Substitutions in a nanobody against a bacterial ABM domain-containing protein

Target sequence: MSKVILKGYIIASDFDLAAVKKELAIHILLTRQEEGCLVFEVSQDKKNMNRFNVYEEFTSQEAFNAHQQRLTNTEWGKISSQLKKYYKISDNN

Starting nanobody, numbered sequentially along the chain: QVQLQESGGGLVQAGGSLRLSCAASGNSDDIYVLGWYRQAPGKEREFVAAISSEGETAYADSVKGRFTISRDNAKNTVYLQMNSLKPEDTAVYYCASFLGTYWGQGTQVTVSS

Predicted complex (target, then binder):
Amino acid sequence: MSKVILKGYIIASDFDLAAVKKELAIHILLTRQEEGCLVFEVSQDKKNMNRFNVYEEFTSQEAFNAHQQRLTNTEWGKISSQLKKYYKISDNN
Amino acid sequence: QVQLQESGGGLVQAGGSLRLSCAASGNSDDIYVLGWYRQAPGKEREFVAAISSEGETAYADSVKGRFTISRDNAKNTVYLQMNSLKPEDTAVYYCASFLGTYWGQGTQVTVSS
């Protein structure tokens, strides 16, 4: 099975910033406990406080799909659905 | 910026206990969730436990019932009480923030049989 890599960023408004930081920290905690999550890193950009840089690695497409399904049942999933997201997904073959 | 400083590691016999501490500094939003990872030689880093500033906790299955994480928000310090230690708990334990990629320097825990 091929490793799945997601890289990109999320943009949050000033209004959303505190909620995004809180829920994102919880989301990171929960995601790192998922089977098949190898790397899940999100950090606030040092030059643009409204930008959150994302890097994720999963062992397989199945693990990545399960992760995406879990999102639909979380507070992060609700908040992030309204945010602008710019992702590139690839496999490392 | 987030700074993390671990302490409390050491050598202990199997069945024993240790308490790790992590003093954190940074903006409250940046250290909302703090926790512990560990890495044994030749193995991948693994999640141990985490706690939010509101007291929400999570544990790896391998440590549930033996390890307890707690937090003193006034001191921005997180504690990991490790009971019933086993040789397989031997590792370098790292304090970590969950928003961002900040890690402490690590503290060695060695559990002898």

All structures and binding effects here are model predictions, and experiments might show something different.

Q: How does a mutant with A58G and F98I compare with the starting nanobody?

A: It is a better predicted binder and becomes the working design. In CDR3, Ile98 keeps the phenylalanine's packing on target Ile28 and Leu29 and adds Ala25, so a compact, branched side chain may suit this hydrophobic helix face. In CDR2, Gly58 only grazes target Leu29, where alanine packed. Binder Phe47 and Ala50 also lose packing, while Leu99 gains a backbone hydrogen bond with target Gln44. Neither substitution can be credited alone.

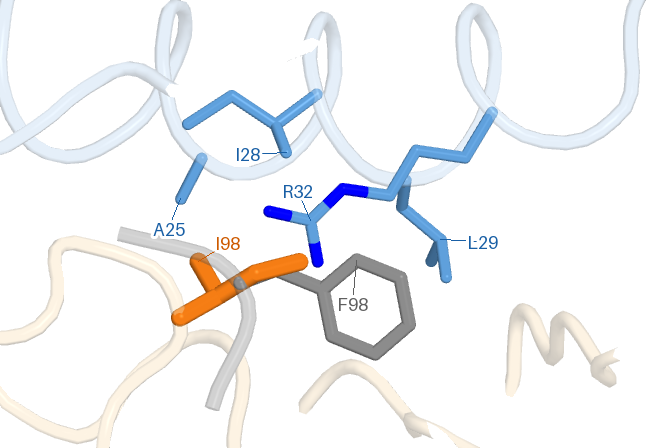
F98I near target Ala25, Ile28, Leu29 and Arg32, with the old side chain gray, the new one orange and target residues blue. Only one of the repeated predictions is pictured each time, with dashes for its possible hydrogen bonds; only those that persist from model to model count as bonds in the text.

Q: What happens with Y32W and E56L?

A: Predicted binding is stronger, and both substitutions are carried forward. Glu56 in CDR2 hardly reached the target, whereas Leu56 packs on its Leu29 and Leu30, plausibly a better match for nonpolar neighbors. Trp32 in CDR1 keeps the tyrosine's contact with target Lys22 but gives up Ile26, which binder Val33 picks up.

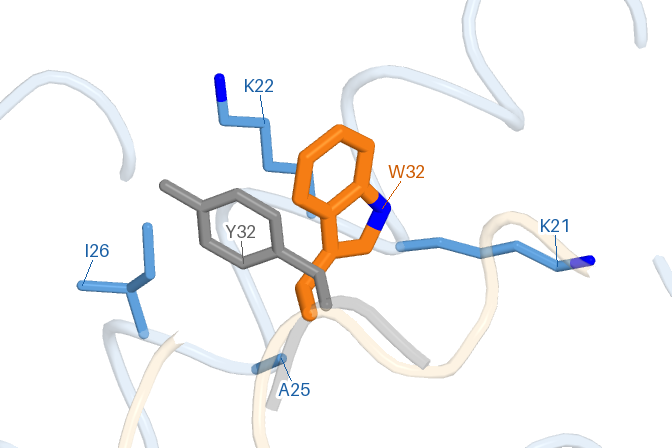
Y32W with target Lys21, Lys22, Ala25 and Ile26.

Q: How does the working design respond to Y59M and L99T?

A: The mutant is predicted to bind more weakly and is set aside. Leu99 in CDR3 packed among target Lys21, Leu24, Val42 and Phe52, between helix and strands. The shorter, more polar threonine makes only glancing contacts and probably underfills that space. In CDR2, Met59 loses the backbone hydrogen bond that Tyr59 made to target Gln33.

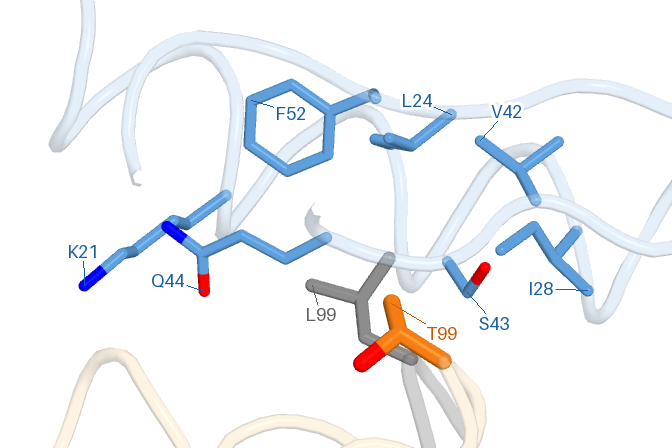
L99T with target Lys21, Leu24, Ile28, Val42, Ser43, Gln44 and Phe52.

Q: What is the effect of G58V with I98L?

A: This is a much poorer predicted binder, so the working design stands. Leu98 holds target Ile28 and Leu29 but loses Ala25, despite being isoleucine's isomer. Val58 adds packing on target Leu29 and Gln33, yet the backbone hydrogen bond to Gln33 moves from binder Tyr59 to Thr57. The added bulk may shift how CDR2 sits.

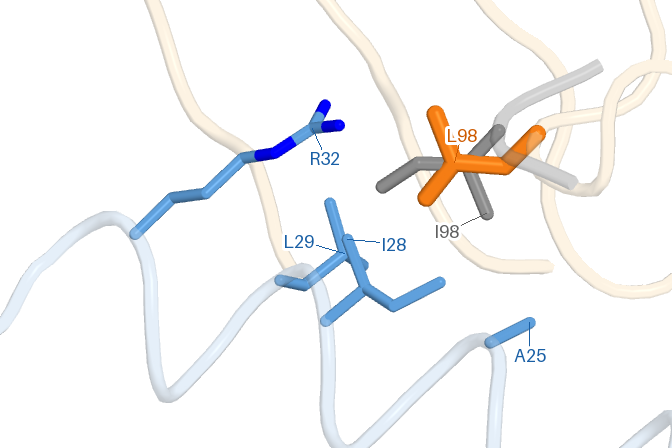
I98L with target Ala25, Ile28, Leu29 and Arg32.

Q: How do S52N and Y59I fare?

A: Predicted binding is far weaker, and neither is kept. Asn52 in CDR2 presses on target Leu29, which serine only brushed, placing a polar amide against a nonpolar side chain. Ile59 has no lasting target contact, and the bond to target Gln33 again passes to binder Thr57. Binder Val33 trades target Ile26 for Leu29, which also suggests a shifted fit.

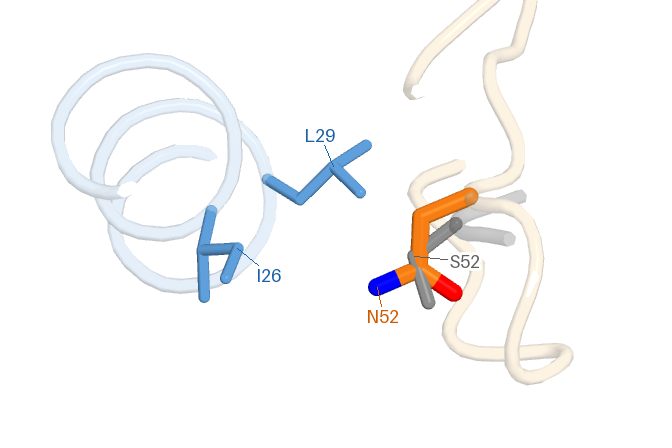
S52N with target Ile26 and Leu29.

Q: What comes of combining D30E, T57V and G58H?

A: The mutant is a poorer predicted binder and is dropped. Glu30 in CDR1 preserves the aspartate's packing and salt bridge with target Lys21. His58 packs on target Leu29, Arg32 and Gln33 and hydrogen-bonds to the Arg32 backbone, while Val57 takes over the Gln33 bond from Tyr59. The added contacts do not explain the decline, though CDR2 may again be displaced.

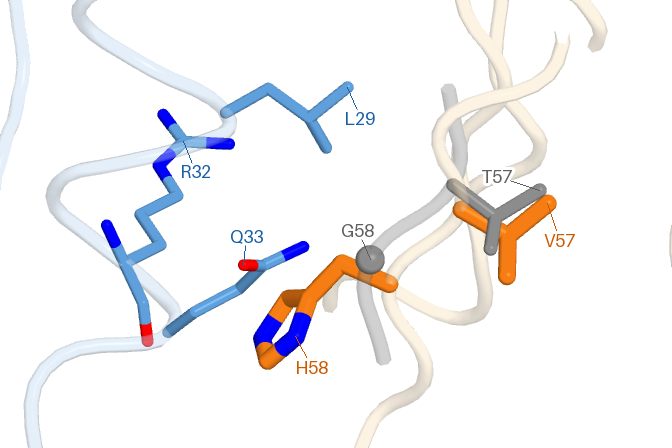
G58H and T57V with target Leu29, Arg32 and Gln33.

Q: Where do L56K and I98E leave the design?

A: The mutant is predicted to bind much more weakly, so both are rejected. Lys56 largely loses the leucine's packing on target Leu29 and Leu30. Glu98 gains a salt bridge with target Arg32 but lets go of Leu29, and binder Tyr59 loses its bond to Gln33. The ion pair apparently cannot offset bringing charges onto a hydrophobic patch.

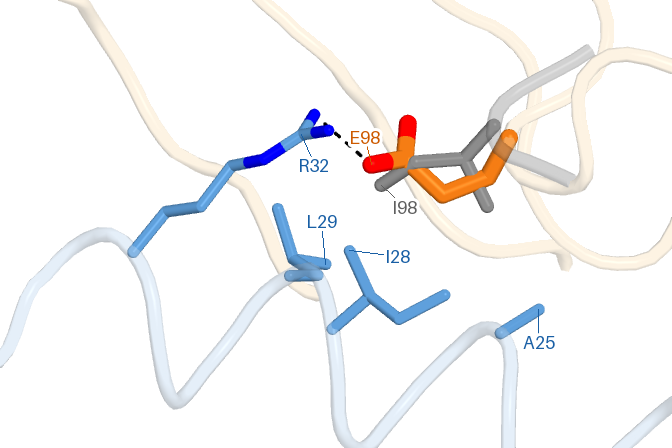
I98E with target Ala25, Ile28, Leu29 and Arg32.

Q: What follows from S28I, D30E and T101V?

A: This mutant is predicted to bind more tightly and becomes the working design. Val101 in CDR3 packs on target Gln44, which threonine scarcely met. Glu30 keeps the salt bridge with target Lys21, though not the packing, and binder position 28 in CDR1 has no persistent contact as either serine or isoleucine. The valine is the most visible explanation, but it is not tested alone.

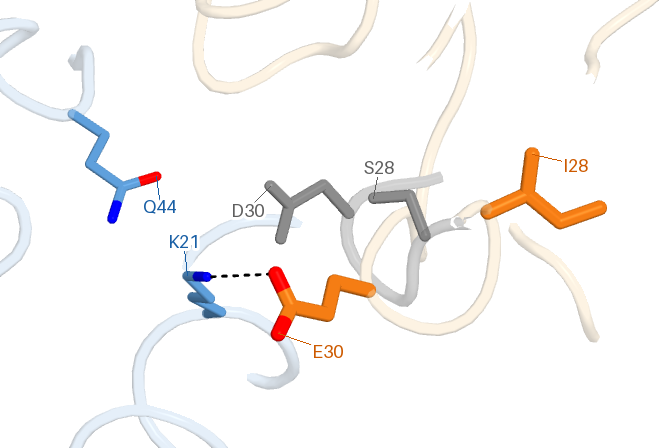
D30E and S28I with target Lys21 and Gln44.

Q: What do L34I and Y59T do?

A: Predicted binding is essentially unchanged, and the working design stays. Neither leucine nor isoleucine at binder position 34 in CDR1 engages the target steadily. Thr59 makes the same backbone hydrogen bond to target Gln33 as tyrosine, so that bond does not need the aromatic ring.

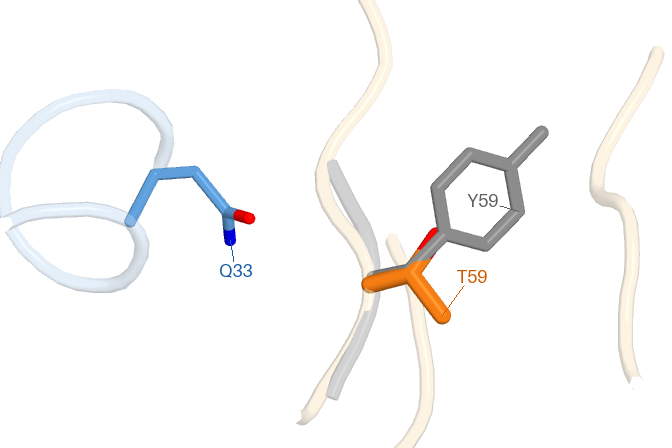
Y59T with target Gln33.

Q: How does a mutant with Y59H and L99Y compare?

A: It is a far poorer predicted binder and is not adopted. His59 retains the bond to target Gln33. Tyr99 reaches more of the target than leucine, including Ile28, Val42 and Phe52, and hydrogen-bonds to the backbone of Lys21 and Ala25. However, its backbone bond with target Gln44 disappears, as does the packing of binder Ile98 on Leu29 and Val101 on Gln44. The large ring may push CDR3 out of place.

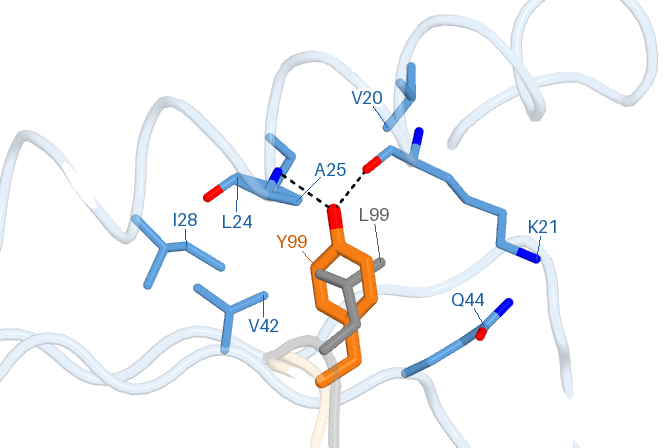
L99Y with target Val20, Lys21, Leu24, Ala25, Ile28, Val42 and Gln44.

Q: What is the result of E30D, E54D and Y59T?

A: The mutant is predicted to bind about as tightly as the working design, which is retained. Asp30 keeps the salt bridge with target Lys21 and regains packing there, suggesting that either acid serves. Binder position 54 in CDR2 has no stable contact before or after, and Thr59 again preserves the bond to target Gln33.

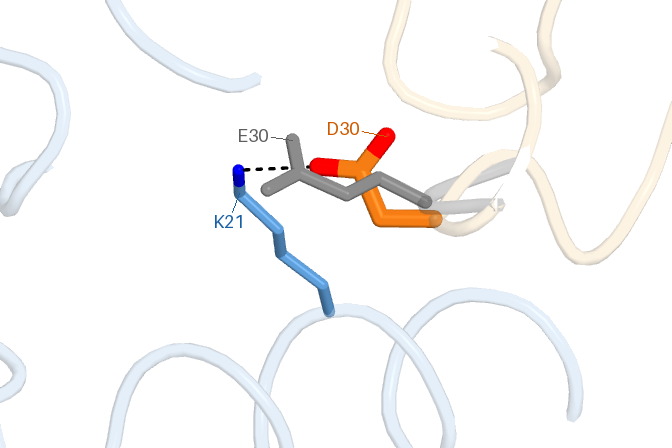
E30D with target Lys21.

Q: What happens with S52I and I98A?

A: Predicted binding is much weaker, and the pair is discarded. The mutant cannot be placed reliably on the target, so its contacts are unknown. Alanine is probably too small to replace Ile98 on target Ala25, Ile28 and Leu29, and isoleucine may crowd Leu29 where Ser52 lay lightly.

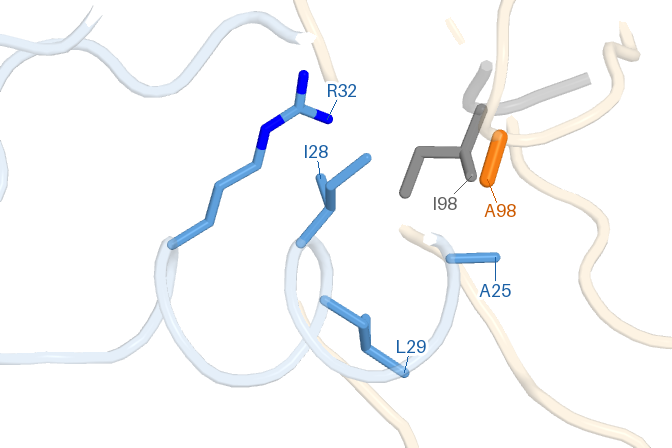
I98A with target Ala25, Ile28, Leu29 and Arg32.

Q: How do E30Q, V33F and L99M turn out?

A: Together they give a much poorer predicted binder, and none is kept. Neutral Gln30 loses the salt bridge with target Lys21. Phe33 in CDR1 extends the valine's contact with target Ala25 to Ile26 and Leu29. Met99 keeps the leucine's contacts and adds target Ile28, Val42 and Phe52. The lost charge, crowding by the larger side chains, or both could be responsible.

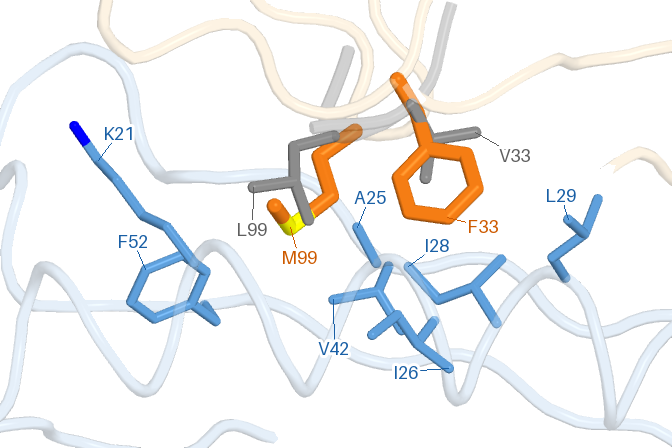
L99M and V33F with target Lys21, Ala25, Ile26, Ile28, Leu29, Val42 and Phe52.

Q: What is the effect of T57V and G58Y?

A: The mutant is predicted to bind far more weakly, leaving the working design in place. Where glycine left room, Tyr58 packs on target Arg32, which loses its hydrogen bond with binder Tyr37 and its packing with Phe47. The new ring seems to displace these framework partners. Val57 also takes the bond to target Gln33 from Tyr59.

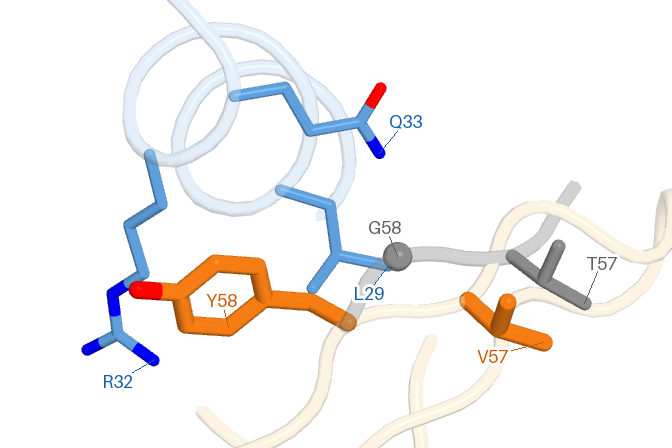
G58Y and T57V with target Leu29, Arg32 and Gln33.

Q: How does the combination of A50F, Y59F and I98V fare?

A: Predicted binding is far weaker, so it is not carried forward. No dependable bound arrangement emerges, and any explanation is tentative. Ala50 in CDR2 just touched target Leu29, where a phenyl ring may not fit. Valine shortens the side chain that covered target Ala25, Ile28 and Leu29, and whether Phe59 keeps the bond to Gln33 is unknown.

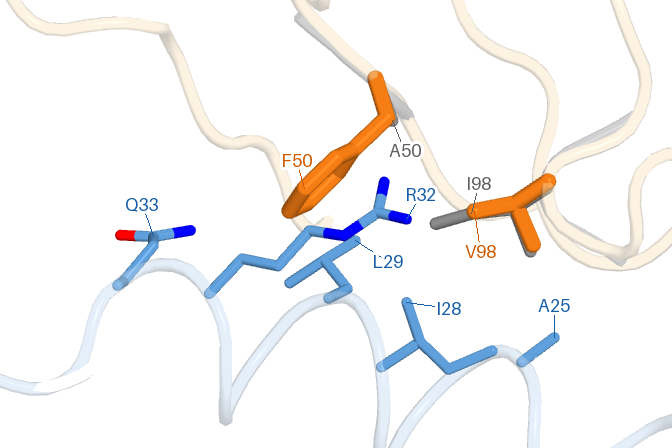
I98V and A50F with target Ala25, Ile28, Leu29, Arg32 and Gln33.

Q: What about S52N, E54K and G58P?

A: This is a much poorer predicted binder and is set aside. Its position on the target is too uncertain to read contacts from. Proline could distort CDR2 where glycine lay beside target Leu29 and Gln33, and Asn52 adds polar bulk near Leu29. Lys54 reverses a charge at a position that had no regular contact.

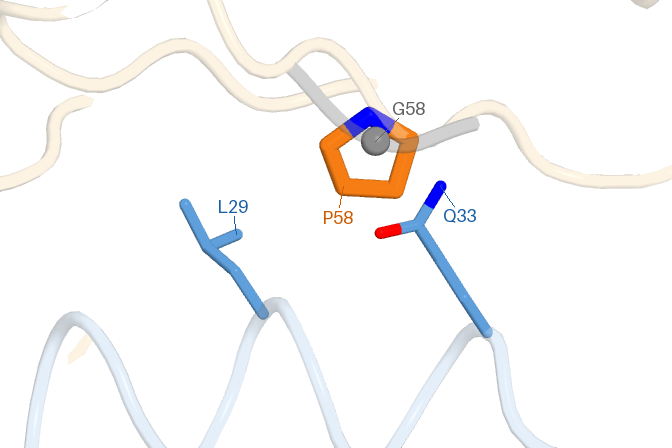
G58P with target Leu29 and Gln33.

Q: What comes of L56V with G58Q?

A: The mutant is predicted to bind much more weakly, and neither substitution is retained. The shorter Val56 holds target Leu29 but loses Leu30. Gln58 packs on target Leu29 and Arg32, and, as with Tyr58, binder Tyr37 and Phe47 lose Arg32 while the Gln33 bond moves from Tyr59 to Thr57. This again suggests little room at position 58.

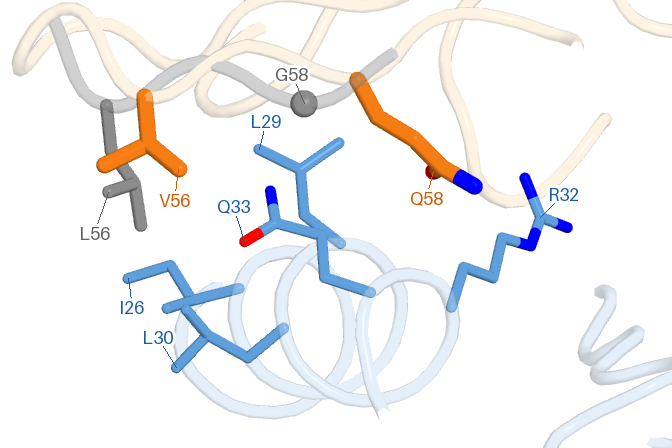
L56V and G58Q with target Ile26, Leu29, Leu30, Arg32 and Gln33.

The best design overall carries S28I, D30E, Y32W, E56L, A58G, F98I and T101V. It is a far better predicted binder than the starting nanobody, and its interface is modelled with confidence.

Final sequence: QVQLQESGGGLVQAGGSLRLSCAASGNIDEIWVLGWYRQAPGKEREFVAAISSEGLTGYADSVKGRFTISRDNAKNTVYLQMNSLKPEDTAVYYCASILGVYWGQGTQVTVSS

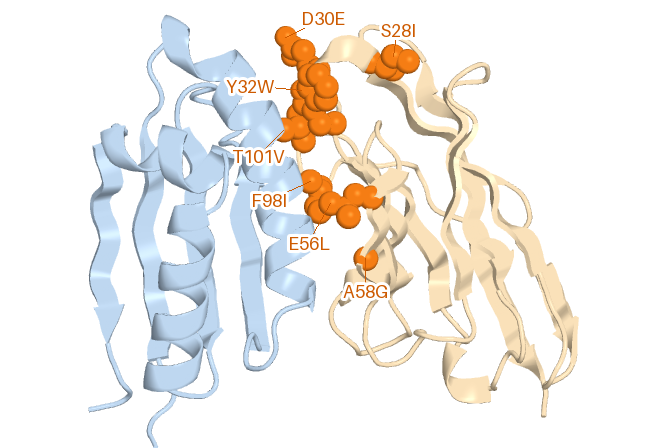
The whole final complex, with the target pale blue, the binder pale orange and side chains that differ from the start as orange spheres.

Because substitutions were always made in groups, what this target wants at each position is an inference. The predictions favor medium-sized aliphatic side chains on its hydrophobic helix face: binder Ile98 on target Ala25, Ile28 and Leu29, Leu56 on Leu29 and Leu30, and Val33 on Ala25. Binder Leu99 lies against target Lys21 and Leu24 and makes a backbone hydrogen bond with Gln44, on which Val101 packs. Binder Trp32 rests on target Lys22.

Around this core, the predictions favor either acid at binder position 30 for target Lys21, framework Tyr37 and Phe47 for target Arg32, and a backbone hydrogen bond from position 59, as tyrosine or threonine, to target Gln33. Glycine is favored at 58, probably because it leaves room for these Arg32 and Gln33 contacts.

The predictions disfavor added bulk at binder positions 50, 52 and 58, charge or shortening at 56 and 98, and the smaller or larger replacements tried for Leu99. Extra contacts often accompany weaker predicted binding here, especially when established ones are lost along the way.